# Mutations in a nanobody designed against a bacterial ferredoxin domain

The target is a bacterial (2Fe-2S) ferredoxin domain-containing protein.

Target sequence: MAPPLKAIGAEWQGAVLVCGKCTKKVGGGFGKKARTPLAKLLRKLLGLKKGRKAPLGIVETRCLGLCPKNAVAMIDARRPDQWLVVPKGADVAELAARIARVP

Starting nanobody, numbered sequentially rather than by an antibody scheme: QVQLQESGGGLVQPGGSLRLSCAASGSVSAIYFAGWYRQAPGKQREQVATINLAGFTNYADSVKGRFTISRDNAKNTVYLQMNSLKPEDTAVYYCNAKTITKDYDDYDSWGQGTQVTVSS

Computed backbone of the complex, before any changes:
């Protein structure tokens, strides 16, 4: 008999997926001097740590299959039918506030 | 270049309520973390409640169920609703806020404090 799936508890209430390849292509792209990766700045502004005990997961992914120029593809998995293209240099504080408002 | 203005302190009877406000002004694009702290005479300053941009909160055990921290991002203001006040809640209450500007300059600011007195 094959071993059963093991479930491990987590406290995520949602997930935000950020394209890592896009992030590299824009040289970080955000924050002061446009050098901070989007995922890092979002974690800071939302007060989130990595790991399964956080209330919201922010995950840098491999290529998502959407490769915008001078922008980073992002998905809020609570609305997976609406992908976001976040231009280099965009106002991440406003984006973080938008993410915080989604139930 | 960020100023925090606290208000709402005062004298109240045991069992009463007060609402503290902390308004951030100056070059503020967002408050991404804020908290209320208190210090009674002869005691160390202790964390009372914190809130981040996502609305996640933490409370000291001594105030859970009685105090509620909240925020109004449009007004750059943080609140502490204090219910069922006890004499041991008597202290100077301080607001702390971590803010950014539109240029992403980071500031960690403190208010001057507001006195809360709960008379027995």
């Amino acid at each position: 008999m094959a071993p059963p799936l093991k479930a491990i508890g987590a406290e995520w209430q949602g997930a935000v997926l950020v394209c890592g390849k896009c992030t590299k292509k824009v040289g970080g792209g955000f924050g002061k001097k446009a050098r901070t990766p989007l995922a890092k700045l979002l974690r800071k502004l939302l007060g989130l740590k990595k790991g399964r005990k956080a209330p919201l997961g922010i995950v840098e992914t491999r290529c998502l299959g959407l490769c915008p120029k001078n922008a980073v593809a992002m998905i809020d998995a609570r609305r997976p039918d609406q992908w976001l293209v976040v231009p280099k240099g965009a106002d991440v504080a406003e984006l973080a506030a938008r993410i915080a408002r989604v139930p | 270049q960020v100023q925090l203005q606290e208000s709402g302190g005062g004298l109240v009877q045991p069992g009463g309520s007060l609402r503290l406000s902390c308004a951030a002004s100056g070059s503020v694009s967002a408050i991404y973390f804020a908290g209320w702290y208190r210090q009674a005479p002869g005691k160390q300053r202790e964390q009372v409640a914190t809130i981040n941009l996502a609305g996640f909160t933490n409370y000291a055990d001594s105030v859970k169920g009685r105090f509620t921290i909240s925020r109004d991002n449009a007004k750059n203001t943080v609140y502490l609703q204090m219910n069922s006040l006890k004499p041991e809640d008597t202290a100077v209450y301080y607001c702390n806020a971590k803010t950014i500007t539109k240029d992403y300059d980071d500031y960690d600011s403190w208010g001057q404090g507001t006195q809360v007195t709960v008379s027995s």

Every structure and every effect on binding described here is predicted by computation, not measured.

1. With D106E in CDR3 of the starting nanobody, predicted binding is much stronger. Both acids form a salt bridge with K44 on a target helix, but the longer glutamate may give the loop more freedom to settle. Binder S29 gains a hydrogen bond to target D91, binder K102 comes to rest against that same residue, and binder Y104 moves its backbone hydrogen bond from target V92 to G89. This mutant becomes the working design.

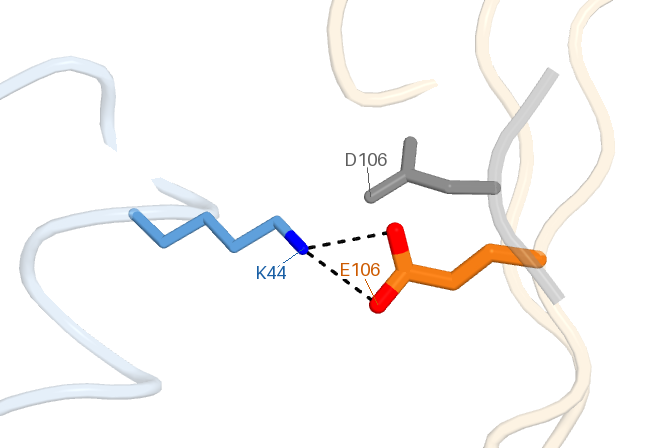
D106E beside target K44, with the old side chain in gray, the new one in orange and the target's residues in blue. In every panel, a dashed line is a polar contact in that particular model; some don't hold up in repeat predictions, and the text doesn't count them.

2. The CDR3 mutation K102R makes computed binding go down. Arginine keeps lysine's contact with target D91 and adds a salt bridge, while binder L53 reaches target A97. However, binder Y104 loses its hydrogen bond to target G89 and its packing against G89 and V92, which probably outweighs the gains. Lysine stays.

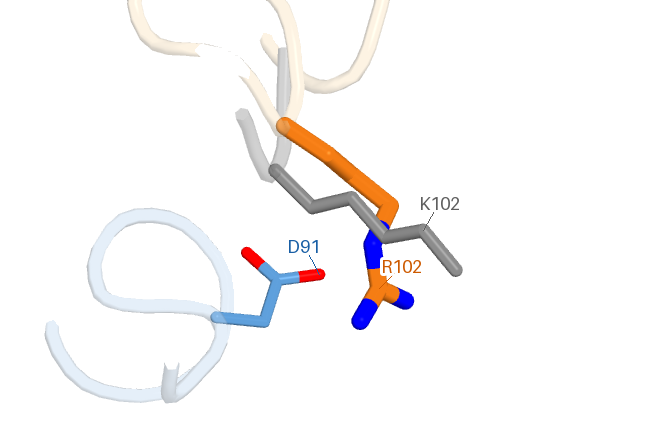
K102R with target D91.

3. A mutant combining I100M and D108N, both in CDR3, comes out ahead in the prediction. Isoleucine lies against target L45, whereas the longer, flexible methionine spans both L45 and A93, on separate helices. Binder A30 also meets target A93, and binder L53 meets A97. Residue 108 has no lasting contact in either form. Broader hydrophobic coverage is a plausible explanation, although the mutations are not tested apart. Both enter the working design.

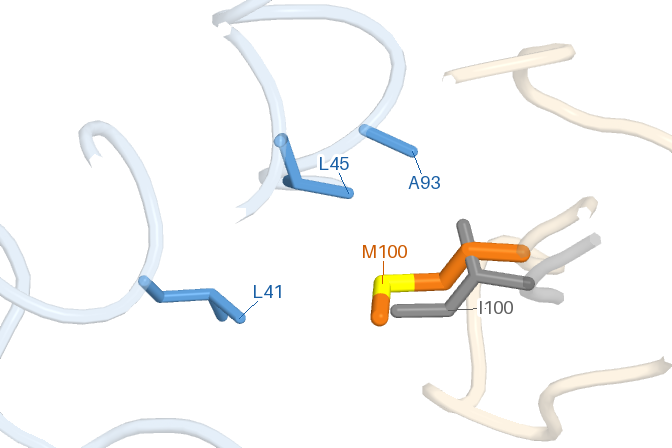
I100M with target L41, L45 and A93.

4. When M100H and D103Y are made together in CDR3, predicted binding is far weaker. No reliable complex emerges, so only the old contacts can be read: M100 covers target L45 and A93, while D103 just grazes target K32. A polar, rigid histidine seems ill suited to methionine's hydrophobic site, though this pair cannot assign the blame. Neither is kept.

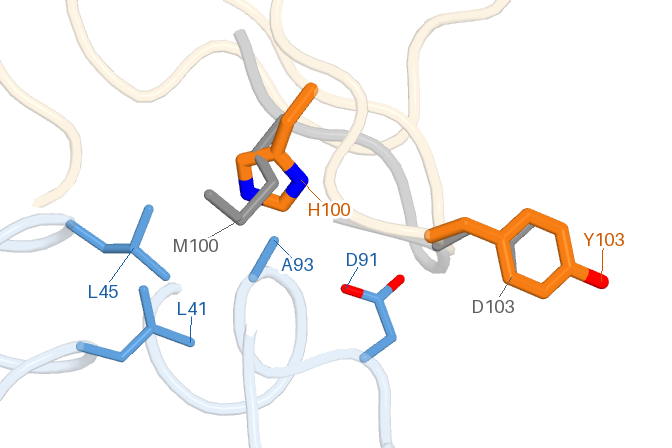
M100H and D103Y, with target L41, L45, D91 and A93.

5. Computed binding goes down sharply for F56Y in CDR2 paired with Y104L in CDR3, and the binder's position becomes uncertain. In the working design, F56 rests on target P55. Y104 nestles among target F30, G31, K32, L41, G89 and V92 and hydrogen-bonds to the backbone of G89 and A90. Leucine has neither the ring nor the hydroxyl, a likely cost, but the hydroxyl added at 56 may also matter. Both are dropped.

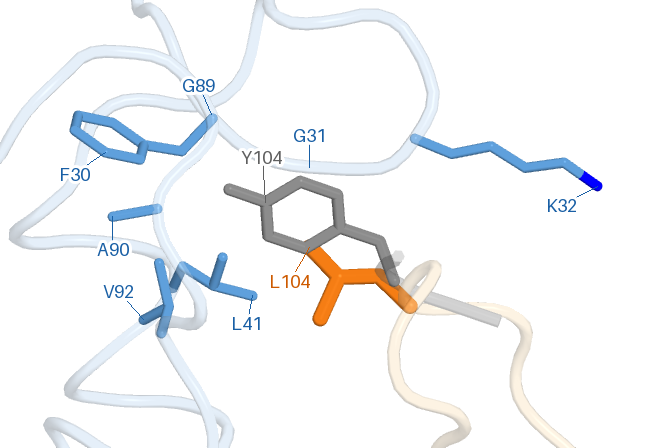
Y104L with target F30, G31, K32, L41, G89, A90 and V92.

6. K102R, now made in the working design that carries M100 and N108, comes out behind in the prediction. Arginine still lies against target D91 and this time hydrogen-bonds to the backbone of target G89. Binder Y104 loses its contact with G89 and its hydrogen bonds to both G89 and A90. In either background, then, arginine appears to make its own bond at the tyrosine's expense, and lysine is retained.

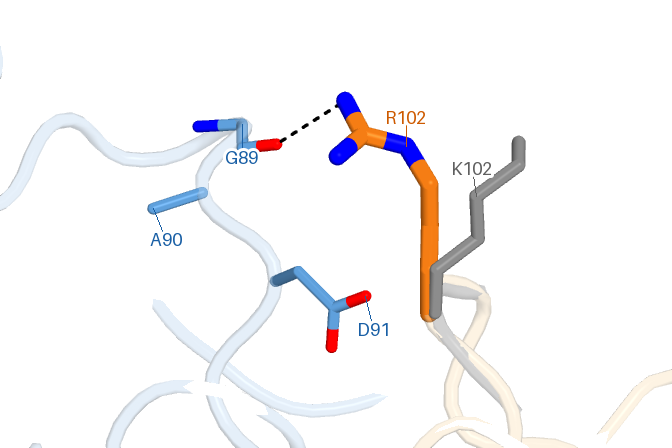
K102R with target G89, A90 and D91.

7. D103T alone leaves predicted binding much weaker, with no dependable placement of the binder. The aspartate only brushes target K32, so its contacts do not explain the loss. Threonine, which branches close to the backbone, might disturb the shape of CDR3 beside Y104. The mutation is set aside.

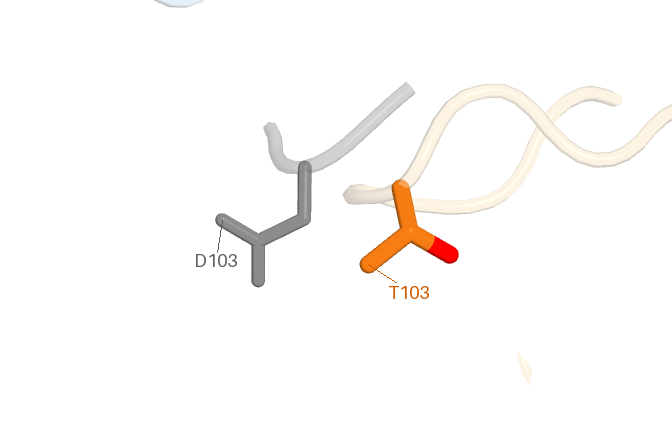
D103T, with no target residue close enough to be drawn.

8. The pairing of A54E in CDR2 with Y104Q in CDR3 falls far behind in the prediction and yields no trustworthy complex. A54 sits at the edge of target L46, a nonpolar neighbor with little to offer a charge. Glutamine can form hydrogen bonds but lacks the broad ring that Y104 sets between the target's loops and L41. Either change could be responsible, and neither is adopted.

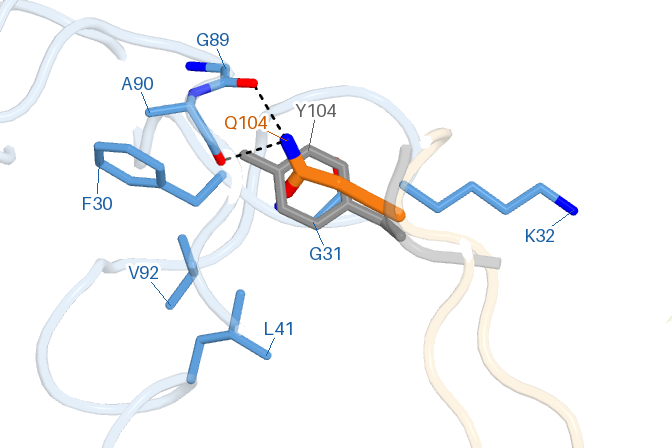
Y104Q with target F30, G31, K32, L41, G89, A90 and V92.

9. For L53T in CDR2, computed binding goes down steeply, and the binder finds no convincing position. Leucine covers a hydrophobic patch formed by L45, L46, A96 and A97 on the target's helices. Threonine is shorter and polar, so it probably leaves that patch poorly covered. This single mutation shows how much the prediction depends on L53, which stays.

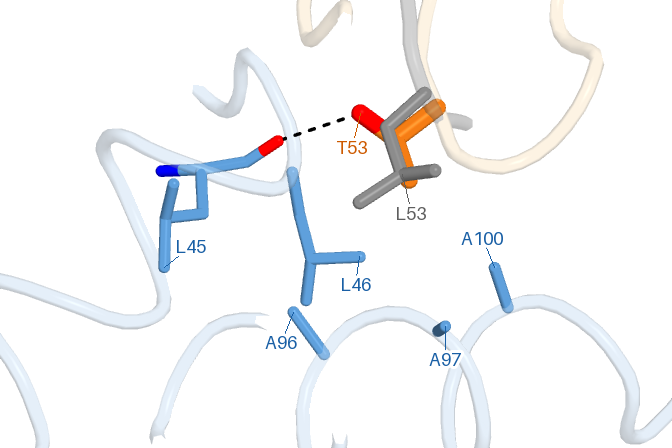
L53T with target L45, L46, A96, A97 and A100.

10. Making M100V and N108D in CDR3 gives much weaker predicted binding and no well-defined complex. Valine is hydrophobic but likely too short to bridge target L45 and A93 as methionine does. N108 has no regular partner on the target, and earlier designs tolerate aspartate there, so valine is the likelier cause. The working design is unchanged.

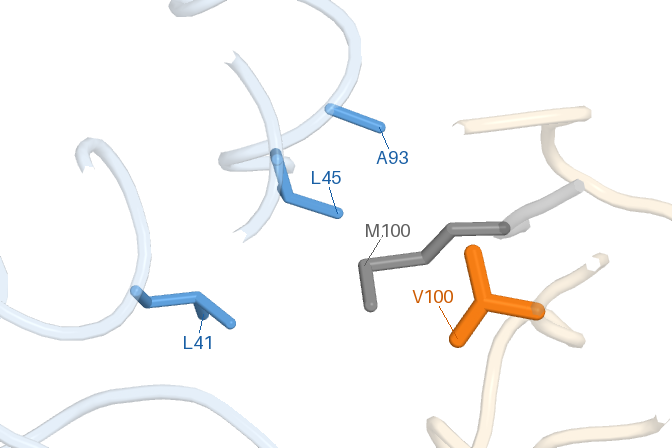
M100V with target L41, L45 and A93.

11. The CDR2 double mutant with L53F and F56Y comes out far behind in the prediction, without a credible binding arrangement. Phenylalanine may be too bulky for leucine's place among target L45, L46, A96 and A97. Tyrosine adds a polar group to the ring that rests on target P55. Since F56Y also occurs in mutant 5, it could contribute to both losses. Neither mutation is carried forward.

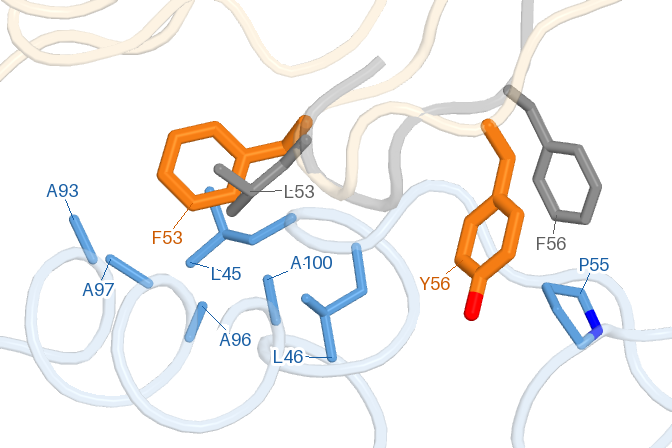
L53F and F56Y, with target L45, L46, P55, A93, A96, A97 and A100.

12. Predicted binding is stronger with F56L in CDR2 and T101S in CDR3. Leucine takes over phenylalanine's contact with target P55, so that loop residue does not seem to need an aromatic partner. Neither threonine nor serine at 101 engages the target consistently. The contacts do not explain the gain or reveal which mutation supplies it. This mutant becomes the working design.

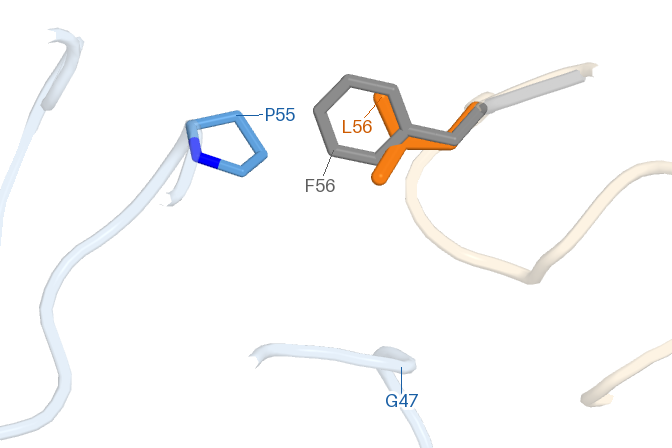
F56L with target G47 and P55.

13. Y32E in CDR1, together with Y104W in CDR3, sends computed binding far down and leaves the complex unresolved. Y32 lies on target L45, where glutamate would put a charge against a hydrophobic side chain. Tryptophan remains aromatic, but it is larger than Y104 and lacks its hydroxyl, so it may not reproduce the bonds to the target backbone at G89 and A90. The effects cannot be separated, and both tyrosines stay.

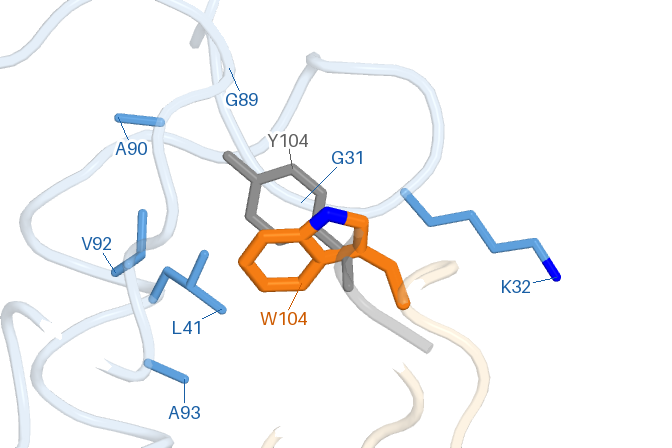
Y104W with target G31, K32, L41, G89, A90, V92 and A93.

14. With T99S and D103Y in CDR3, predicted binding is about the same. Residue 99 stays clear of steady contact, and tyrosine at 103 skims target K32 as aspartate does. Binder S29 and N52 gain hydrogen bonds to the backbone of target E94 and G47, respectively, without evident benefit. The mutant is not adopted.

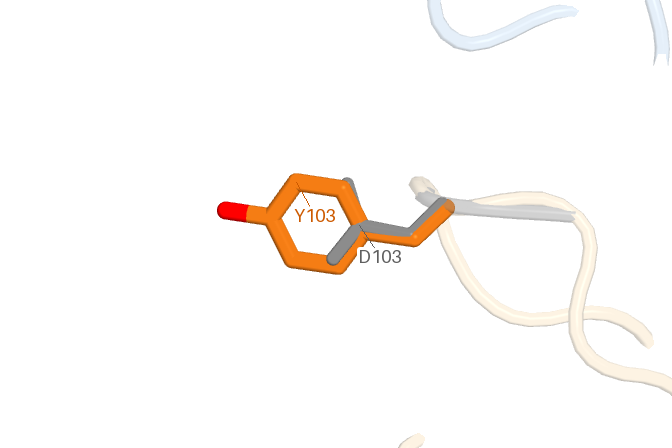
D103Y, with no target residue near enough to appear.

15. On its own, D103Y comes out level in the prediction, and the aspartate is kept. Contact with target K32 remains marginal, so the negative charge appears dispensable. This tolerance points to M100H as the likelier problem in mutant 4, although the background differs. It also suggests that the loss with D103T reflects something about threonine itself.

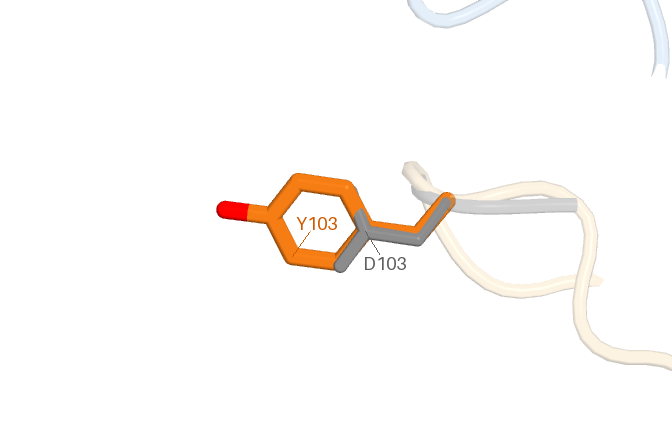
The single mutation D103Y, with no target residue within drawing range.

16. Computed binding hardly moves for I31V in CDR1 combined with T99S in CDR3. Each mutation trims a methyl group from a residue with no persistent target contact, which may be why the pair is tolerated. Binder S29 gains contact with target A93, and binder N52 bonds to the backbone of target G47, but the working design remains as it is.

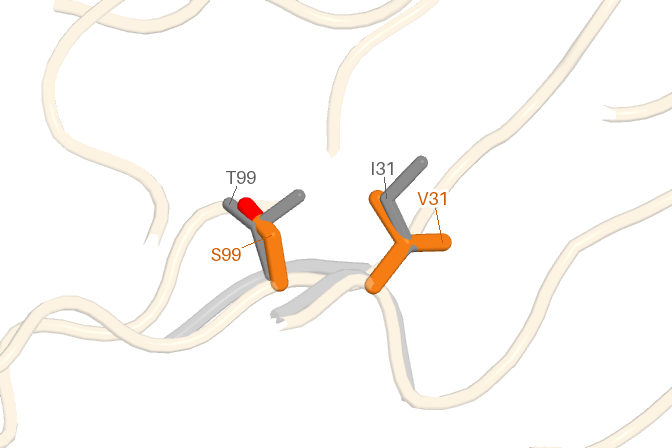
I31V and T99S, with no target residue close enough to be shown.

17. N58D in CDR2, made alongside D103Y, leaves predicted binding essentially unchanged. Residue 58 has no stable target contact before or after acquiring a charge, and residue 103 stays at the fringe of target K32. The hydrogen bond from binder N52 to target G47 appears again, still with no clear advantage. Neither mutation is kept.

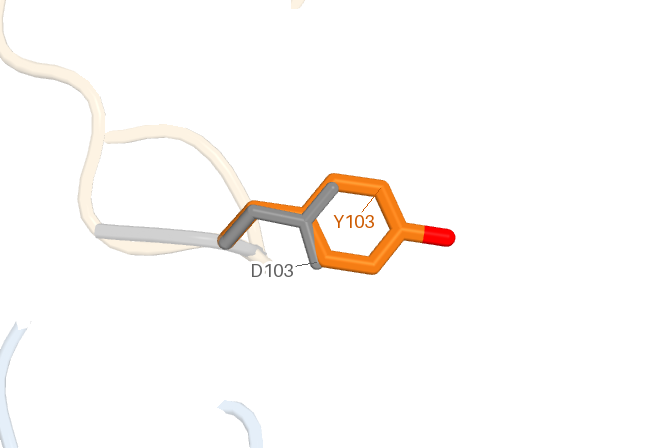
D103Y, with no target residue drawn because none is close enough.

18. A mutant carrying Y32L in CDR1 and A54V in CDR2 is far behind in the prediction, and its placement is unreliable. Leucine is nonpolar but may not match the flat face that Y32 presents to target L45. Valine adds bulk where A54 lightly touches target L46, next to the sensitive binder residue L53. Either could spoil the fit, and both are discarded.

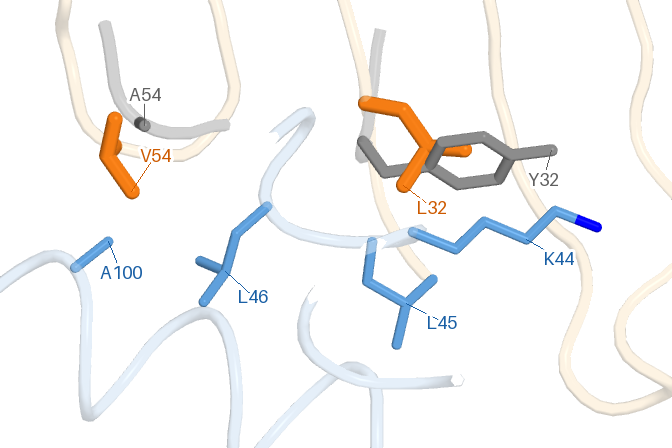
A54V and Y32L, with target K44, L45, L46 and A100.

19. Predicted binding is much weaker when A30L in CDR1 accompanies A54P in CDR2. Leucine keeps alanine's contact with target A93, and proline presses more fully on target L46. Elsewhere, binder L53 loses target L45, M100 loses A93, and K102 loses D91. Added bulk or a stiffened CDR2 may hold the binder away from these partners, though neither mutation is isolated. Both alanines stay.

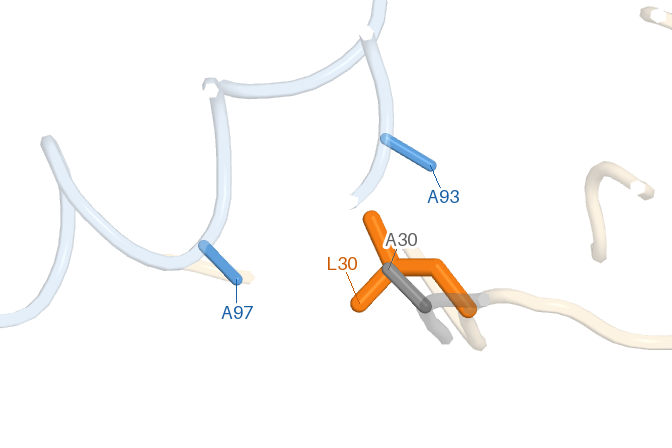
A30L with target A93 and A97.

The best design overall is mutant 12, which carries F56L, I100M, T101S, D106E and D108N. Its modelled interface is confident, and its predicted binding is much stronger than that of the starting nanobody.

Final sequence: QVQLQESGGGLVQPGGSLRLSCAASGSVSAIYFAGWYRQAPGKQREQVATINLAGLTNYADSVKGRFTISRDNAKNTVYLQMNSLKPEDTAVYYCNAKTMSKDYDEYNSWGQGTQVTVSS

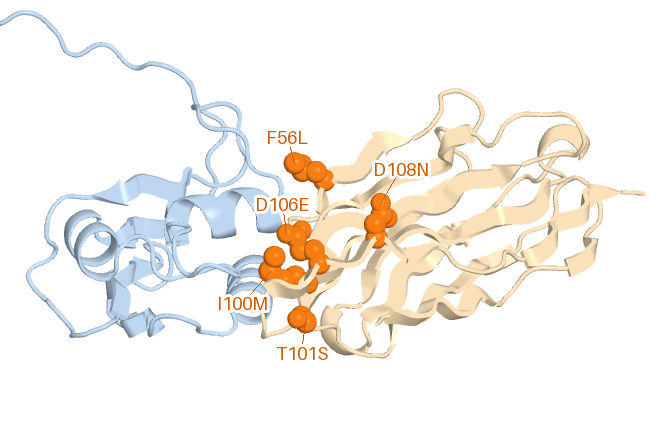
The whole final complex, with the target in pale blue, the binder in pale orange and the side chains that differ from the start as orange spheres.

Against this target, the predictions favor a well-fitted hydrophobic cover over the helices. Binder L53 lies across target L45, L46, A96, A97 and A100, M100 reaches from L45 to A93, and Y32 adds its ring at L45. Small residues at binder positions 30 and 54 appear to leave room for this fit, while leucine at 56 suits target P55.

On the target's loops, the predictions favor tyrosine at binder position 104, lodged among target F30, G31, K32, L41 and V92 and bonded to the backbone of G89 and A90. Polar residues complete the site: binder E106 pairs with target K44, D105 with K32, and S29 and K102 meet D91. Glutamate at 106 is the one gain traced to a single mutation.

The predictions argue most directly against threonine at binder positions 53 and 103, and against arginine at 102, whose added bonds coincide with losses at Y104. Replacing Y32, A54, M100 or Y104, or placing phenylalanine at 53 or tyrosine at 56, also fares poorly, although that evidence comes only from paired mutations. The changes tried at positions 31, 58 and 99, like tyrosine at 103, offer no clear predicted gain.